# Substitutions in a minibinder against the PTS system cellobiose-specific IIA component

The target was the PTS system cellobiose-specific IIA component from the Terrabacteria group.

Target sequence: MTNQRIEHSMKILLLAGDARAKCMEALSAISNQEIDYAKKLLNEAQEIITNAHKVQTEIIQEEICKEYNEYSLLFSHAQDTLMTICSEINIAKQLIKIFTQYNQRLCELEKVHI

Starting binder: SREEEELAILRGVIRLLIRQIRDKEEVLLILREAIALFGPDKVQRVVDEEKEKAEAAGNPADVKQVDYISEAVPKVGVEVAPERRRRGLQ

A model of the two together, with the target as the first chain:
Amino acid sequence: MTNQRIEHSMKILLLAGDARAKCMEALSAISNQEIDYAKKLLNEAQEIITNAHKVQTEIIQEEICKEYNEYSLLFSHAQDTLMTICSEINIAKQLIKIFTQYNQRLCELEKVHI
Amino acid sequence: SREEEELAILRGVIRLLIRQIRDKEEVLLILREAIALFGPDKVQRVVDEEKEKAEAAGNPADVKQVDYISEAVPKVGVEVAPERRRRGLQ
Repeated sequence: MTNQRIEHSMKILLLAGDARAKCMEALSAISNQEIDYAKKLLNEAQEIITNAHKVQTEIIQEEICKEYNEYSLLFSHAQDTLMTICSEINIAKQLIKIFTQYNQRLCELEKVHI
Repeated sequence: SREEEELAILRGVIRLLIRQIRDKEEVLLILREAIALFGPDKVQRVVDEEKEKAEAAGNPADVKQVDYISEAVPKVGVEVAPERRRRGLQ
């Protein structure tokens, strides 16, 4: 395994971590009823994921016929991490939709009873 | 430069280990690869930098995590030294 492959795998992990941090901040913003800010953060997380996929593609194109070795565990881990945060972002987008509708219903109920 | 890019990656990876990765086996896997690539001395210097930042920020979870990583570096360094020698790395 080349030093470049190890370095690119670490770069994917960095980008995935940055995207996850944005996603977690977006979930926190939802709980504070800052829905527009949460949407902005999720869009930023998606852009980071797009960049991470570009790095992943570069590795695949450069090393398509290489045999497995110990350092491919790092790349496999980086790919798994990237896919996990993709799923977390999609779920967070759905949570925004759900909370937005329920918050609107709560506001209507508050007008009627108070 | 290439050296500046590599250092930026190492700093980012160490921050990731401090702030986001809670599974100790995952931390050690990534730390092992970082030490194998960059050497234990460079990794230790970056860990020391990040420790100072974590203490200044006052986040107890981050401080606890960076202390764990700092204690692990020399142990992992001994563990990977034969591999680095066979590969002609320092």

All structures and binding effects here were computed predictions, not measurements.

## A34E+P82I

The starting binder was the first reference, meaning the best design so far. Its A34, on helix 2, grazed target M10, while loop residue P82 had no stable partner. The variant's predicted engagement faded sharply, and it could not be placed reliably on the target. A charge beside nonpolar methionine may have been costly, though losing the proline could also have mattered.

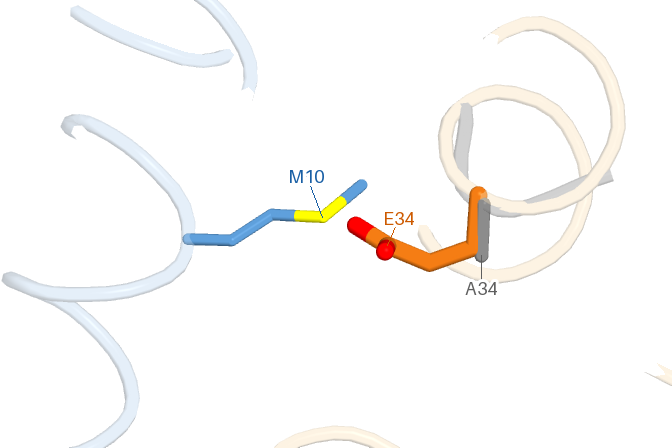
A34E near target M10, with the variant overlaid on the earlier pose (old side chain gray, new one orange, target residues blue). Only one of the repeated predictions is pictured each time, with dashes for its possible hydrogen bonds; the text goes by what most predictions agree on, which may be fewer bonds.

## R2K+L37K

Binder R2, on helix 1, formed a salt bridge with target E7, and binder L37, on helix 2, rested against target N3 and I6. With both lysines introduced, predicted binding declined. No dependable complex emerged. R2K preserved the positive charge, so the likelier problem was a charge replacing leucine's nonpolar packing.

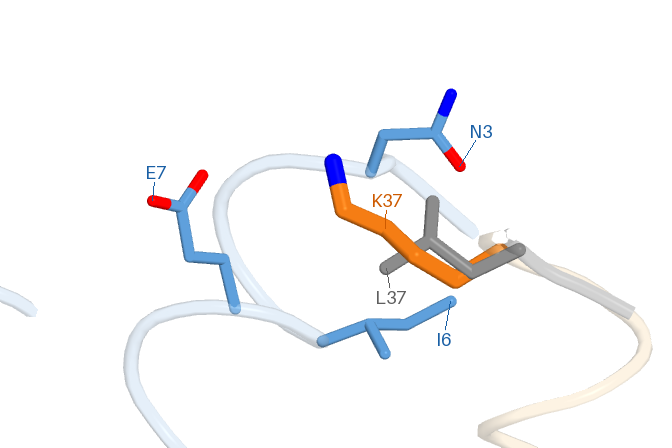
L37K beside target N3, I6 and E7.

## E6Q+D62L

On helix 1, binder E6 sat close to another negative charge, target E7. Binder D62, on helix 4, had no consistent target contact. The pair was predicted to give a better binder and became the reference. Q6 only brushed target E7, and L62 stayed out of the interface. Relief of charge repulsion was a plausible cause, although neither substitution was tested alone.

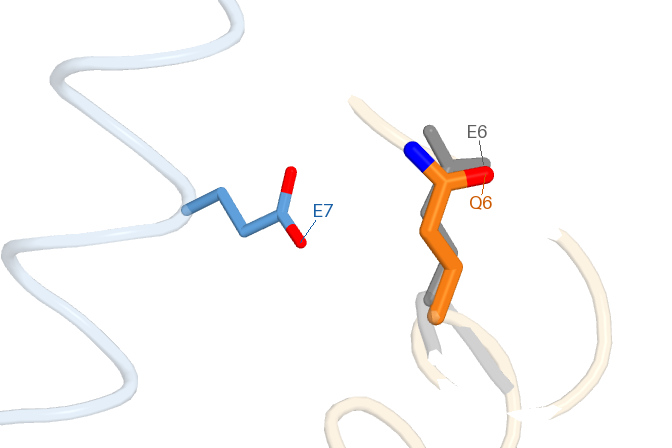
E6Q next to target E7.

## R87L

R87 lay in a binder loop with no lasting hold on the target. Leucine there was predicted to hinder binding. L87 found no partner either, while binder E5 gained a salt bridge with target K11 but also approached the like charge of target E7. These contacts did not clearly explain the decline.

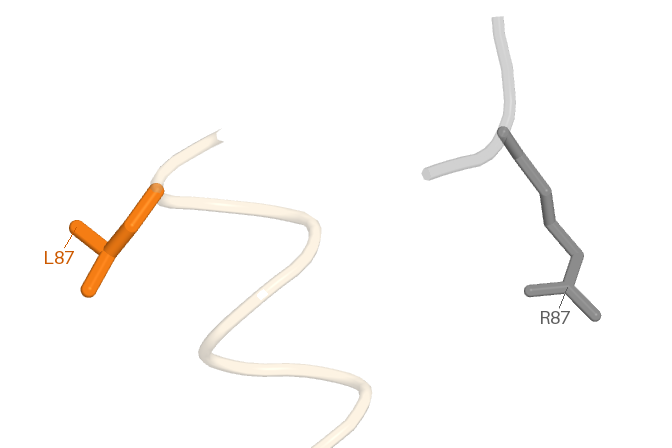
R87L, with the old binder overlaid on the new pose and no target residue near enough to draw.

## E33F+L37V

Along helix 2, binder E33 lay against target L74, and binder L37 against target N3, I6 and E7. Modelled engagement fell steeply, leaving no trustworthy arrangement of the chains. The bulky ring may have crowded one site, or the shorter valine, which also suits helices less well, may have underfilled the other.

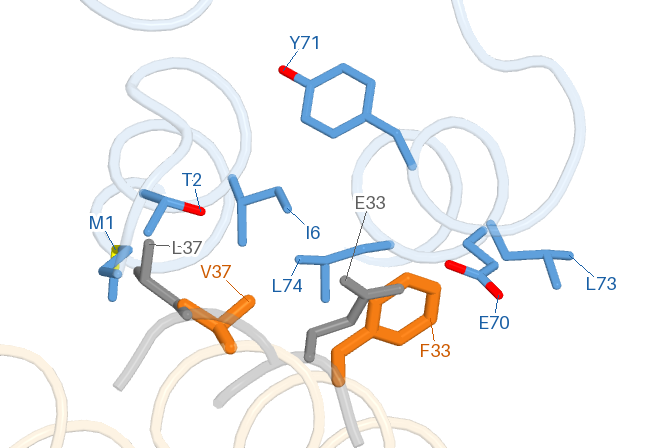
L37V and E33F with nearby target residues, including I6, Y71, L73 and L74.

## E26L+A34V

Binder E26, on helix 2, hydrogen-bonded to target H77 and leaned against it, while binder A34 lightly touched target M10. When both substitutions entered the reference, predicted binding declined greatly, and the binder's position became uncertain. Leucine's side chain could not supply the hydrogen bond, a likely cost that could not be separated from the effect of A34V.

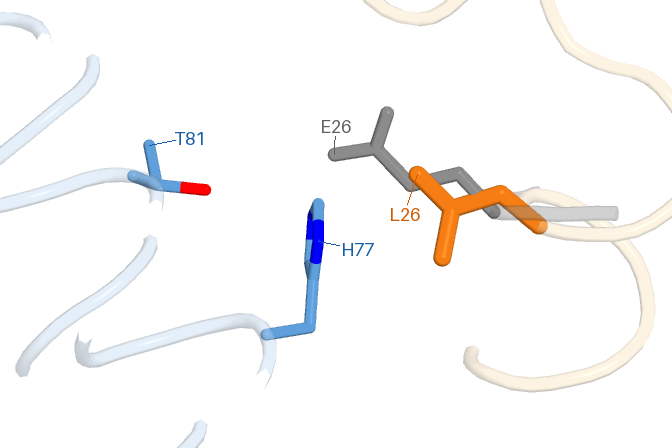
E26L near target H77 and T81.

## R2L+L16F

On helix 1, binder R2 paired with target E7, and binder L16 contacted target L13. The variant was predicted to be a much poorer binder. L2 lost the salt bridge, while F16 touched target L13 and G17. Binder V13 also left target L14, and binder L29 left target H77. Both the missing charge pair and rearrangement around the ring may have contributed.

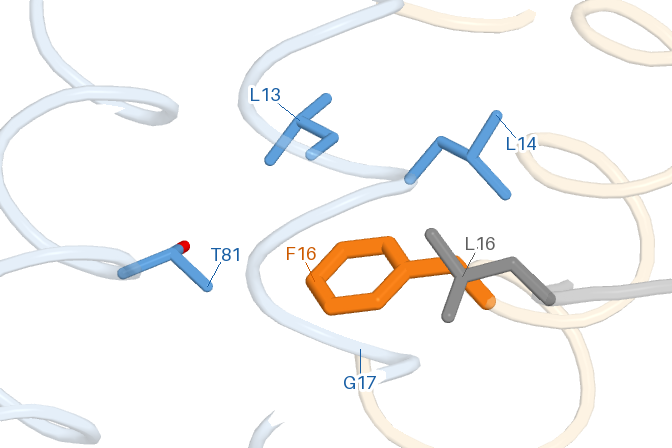
L16F among target L13, L14, G17 and T81.

## L16I+E33L

Binder L16 and E33 rested against target L13 and L74, respectively. Together, these substitutions were predicted to hinder binding severely. No reliable complex was available to show why. Isoleucine branches closer to the backbone than leucine and may have fitted differently, but E33L could equally have been responsible.

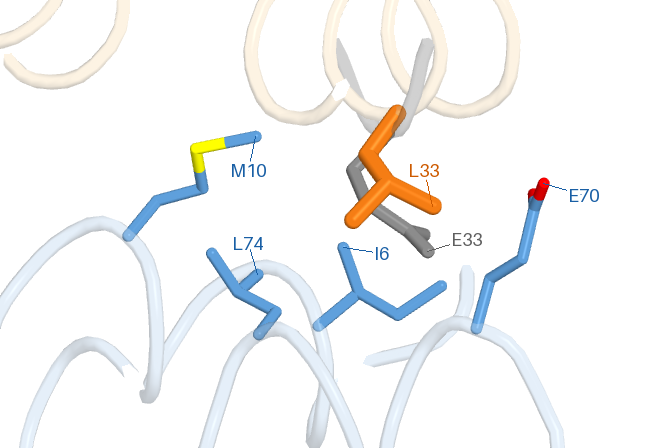
E33L with target I6, M10, E70 and L74.

## L16F+E33Q

The same binder positions changed again, L16 from its place against target L13 and E33 from its place against target L74. Predicted engagement faded. Binder F16 reached target L13, G17 and T81, and Q33 kept its predecessor's contact. Binder I9 and A34 settled against target M10, and binder Q20 hydrogen-bonded to target R20. However, binder V13 again lost target L14, suggesting that the ring gained contacts at the expense of neighboring packing.

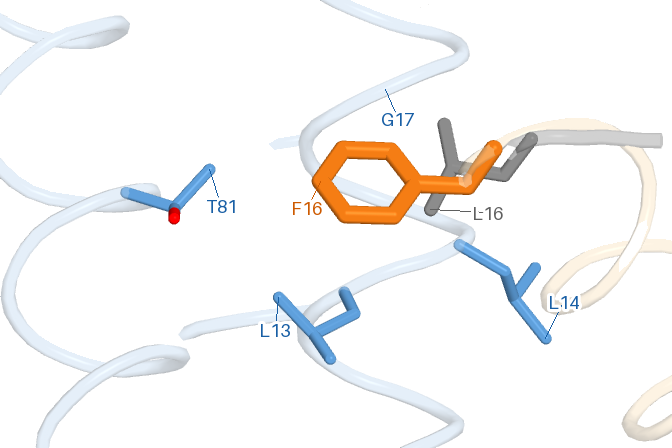
L16F surrounded by target L13, L14, G17 and T81.

## E26D

This substitution shortened binder E26, the hydrogen-bond partner of target H77, by one methylene group while preserving its charge. Once it was introduced, predicted binding dropped sharply, and no convincing placement remained. Negative charge alone was apparently insufficient, and glutamate's reach probably mattered.

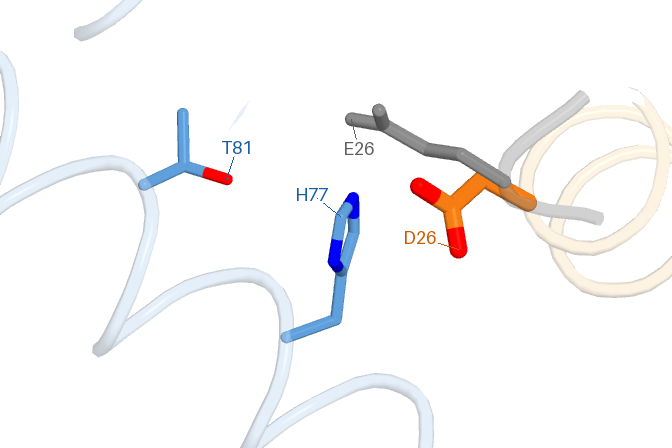
E26D beside target H77 and T81.

## R2E+Q65N

Binder R2 supplied the salt bridge to target E7, whereas Q65, on binder helix 4, had no regular target partner. The prediction was a poorer binder than the reference. E2 placed a negative charge near target E7. Binder L29 gained target L74, and binder Q20 lost its packing against target G17. Turning attraction into repulsion was the simplest explanation, although Q65N could not be excluded.

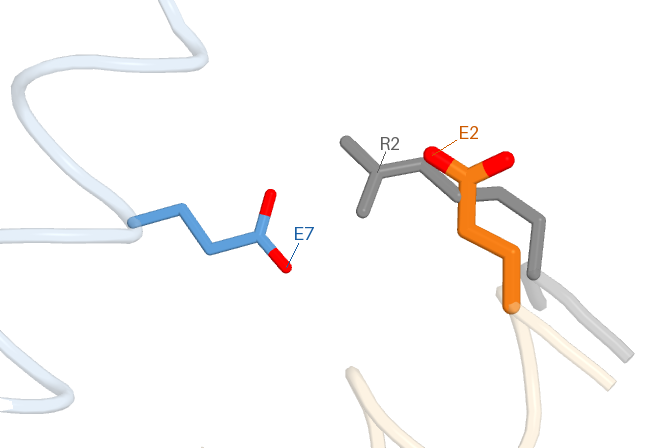
R2E next to target E7.

## L29Y+F38L

On helix 2, binder L29 nestled against target L73 and H77, and binder F38 skimmed target M10. The pair hindered modelled binding. Y29 retained only target L73, and L38 made no persistent contact. Binder Q6 and I9 gained packing against target E7 and M10, respectively, while binder V13 and Q20 lost theirs against target L14 and G17. Changing both side-chain sizes may have shifted how the helices sat.

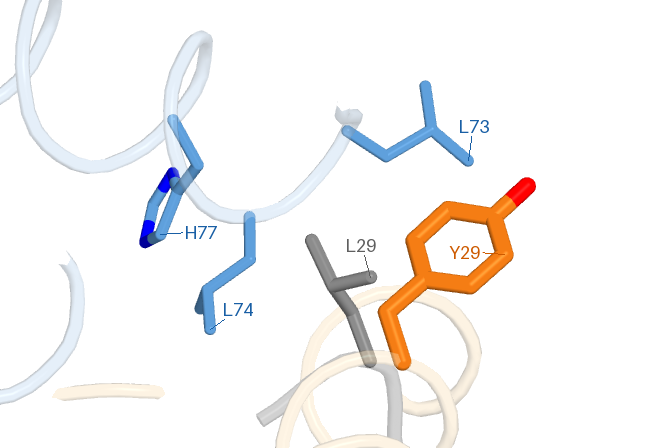
L29Y with target L73, L74 and H77.

## L10F+K75R

Neither binder L10, on helix 1, nor K75, on helix 4, consistently touched the target. The variant's predicted engagement intensified, and it became the reference, retaining E6Q+D62L. Binder F10 reached target M10, while R75 remained outside the interface.

Elsewhere, binder Q6 gained packing against target E7, binder I9 exchanged target L14 for M10, and binder L16 exchanged target L13 for G17, against which binder Q20 stopped packing. The larger ring may have covered the methionine better, though its effect was not isolated.

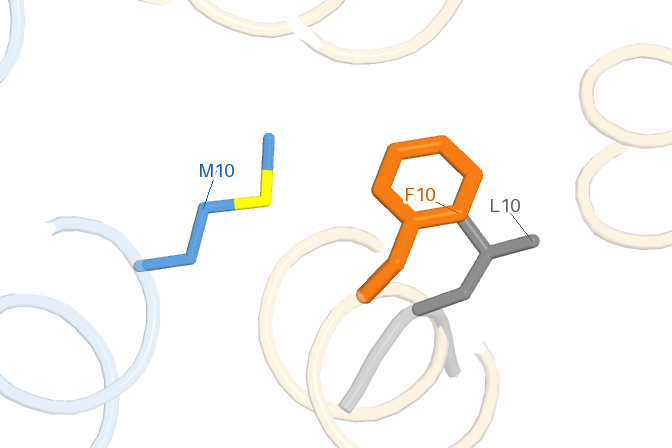
Binder L10F beside target M10.

## E26D in the updated reference

Binder E26 still lay against target H77 and hydrogen-bonded to it. When aspartate was introduced here, predicted binding again declined greatly. This time the contacts could be read: D26 touched target H77 but lacked the hydrogen bond. That supported the inference that glutamate's length put the carboxylate where it could bond.

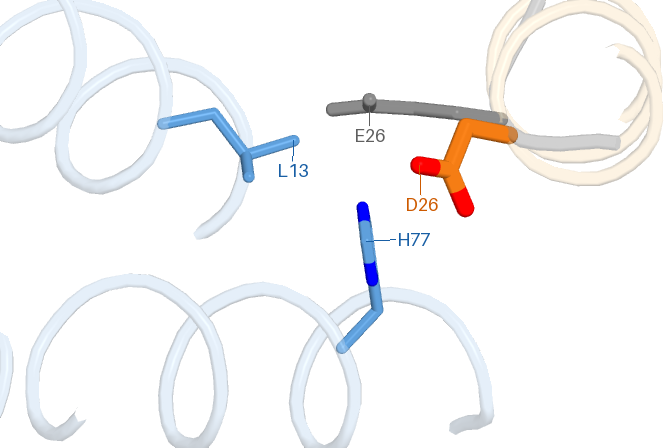
E26D with target L13 and H77.

## I9L+Q20I

On helix 1, binder I9 contacted target E7, M10 and K11, and binder Q20 hydrogen-bonded to the backbone of target G17. The pair was predicted to leave a far poorer binder. L9 kept target E7 and K11 but lost M10, and I20 had no stable partner. Losing the polar bond, the methionine packing or both probably accounted for the drop.

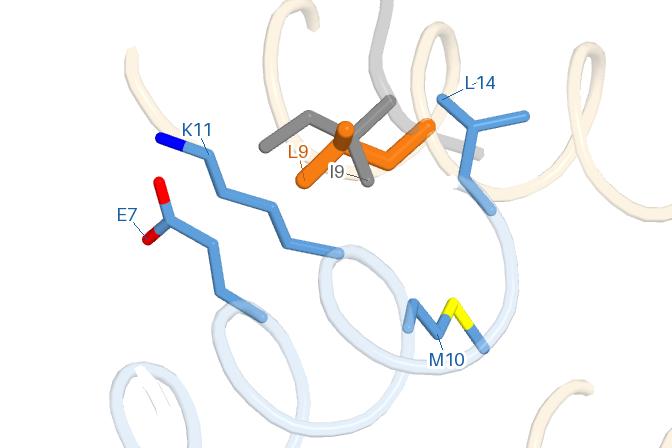
I9L among target E7, M10, K11 and L14.

## L16H

In this reference, binder L16 rested only against target G17. Histidine was predicted to help binding, and the variant became the reference. H16 fitted against target L14, G17 and D18, hydrogen-bonding to the backbones of L14 and D18 and to the D18 side chain.

Binder I9, V13 and Q20 gained packing against target L14, L13 and R20, respectively, while target E7 lost its hydrogen bond from binder Q6 and its contact with binder I9. Glycine leaves room on a helix surface, and a compact polar ring probably filled that space while satisfying nearby polar groups.

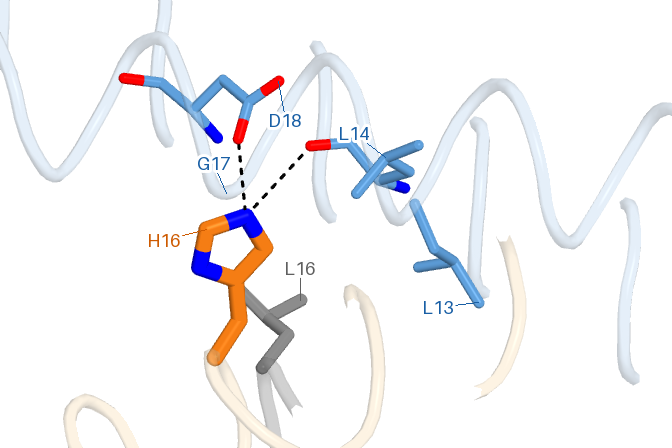
L16H with target L13, L14, G17 and D18.

## H16F

Phenylalanine replaced the new binder H16, which touched target L14, G17 and D18 and hydrogen-bonded to L14 and D18. Predicted engagement faded sharply. F16 touched the same residues without those bonds. Binder Q6 regained its hydrogen bond to target E7, and binder I30 lost target M10. This single substitution suggested that histidine's advantage lay in its polar nitrogens, and perhaps its smaller size, rather than in simply having a ring.

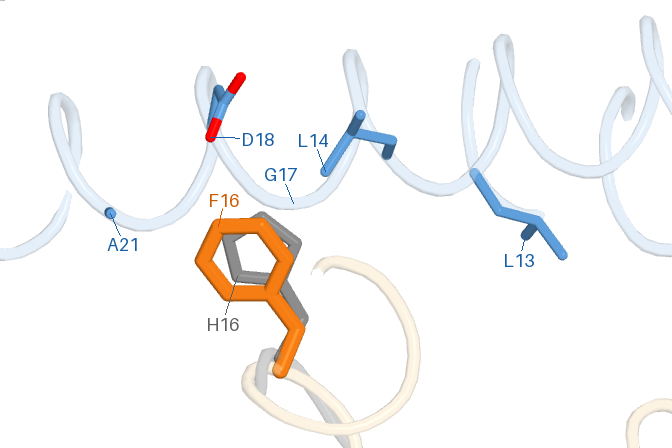
H16F among target L13, L14, G17, D18 and A21.

## R22Q

Binder R22, in a loop, sat near the like charge of target R20. Glutamine was predicted to be roughly binding-neutral, and the reference was kept. Q22 had no lasting target contact, and binder Q20 lost its packing against target R20. That loss may have offset any relief of repulsion, or the repulsion may have been weak from the outset.

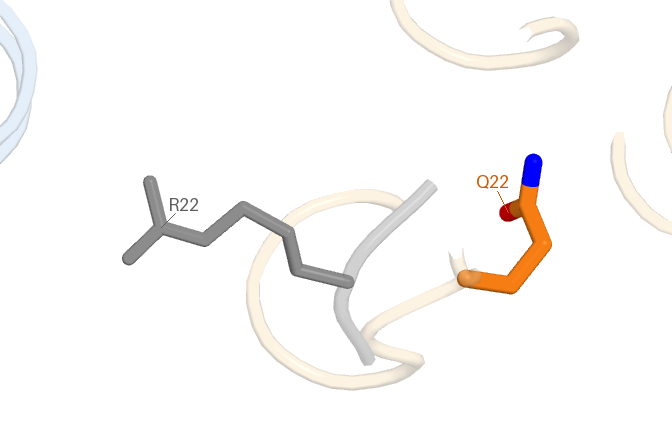
R22Q, with the old binder overlaid on the new pose and no target residue within drawing range.

## The final design

The best design carried E6Q+L10F+L16H+D62L+K75R. It was predicted to bind far better than the starting binder, with a confidently modelled interface.

Final sequence: SREEEQLAIFRGVIRHLIRQIRDKEEVLLILREAIALFGPDKVQRVVDEEKEKAEAAGNPALVKQVDYISEAVPRVGVEVAPERRRRGLQ

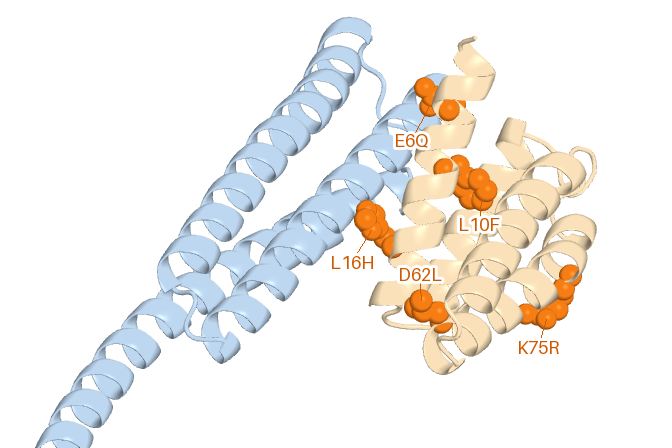
The whole final complex, with the target pale blue, the binder pale orange and side chains that differ from the start as orange spheres.

## What the predictions favored

The predictions favored a nonpolar center supplied by binder helices 1 and 2. Binder I9, V13 and I30 together covered target M10, L13 and L14. Binder L29 lay against target L73, L74 and H77, binder E33 against target L74, and binder L37 against target N3 and I6. Phenylalanine at binder position 10 belonged to an improving pair, although its methionine contact was not evident in the final interface.

Around this center, the favored binder residues were polar. Position 16 suited histidine, bonding to target L14 and D18, and position 26 suited glutamate, long enough to bond to target H77. Single substitutions supported both. Evidence from pairs pointed to glutamine at 20 for the backbone of target G17, and to arginine at 2 with neutral glutamine at 6 near target E7. Binder L62 and R75 were carried along without evidence of their own benefit.

The predictions argued most directly against shortening binder E26, placing phenylalanine at 16 and, for unclear reasons, introducing R87L. Less directly, they discouraged negative charge near target E7, nonpolar replacements for binder Q20 or E33, larger side chains at 34, and the replacements tried for the leucines at 29 and 37.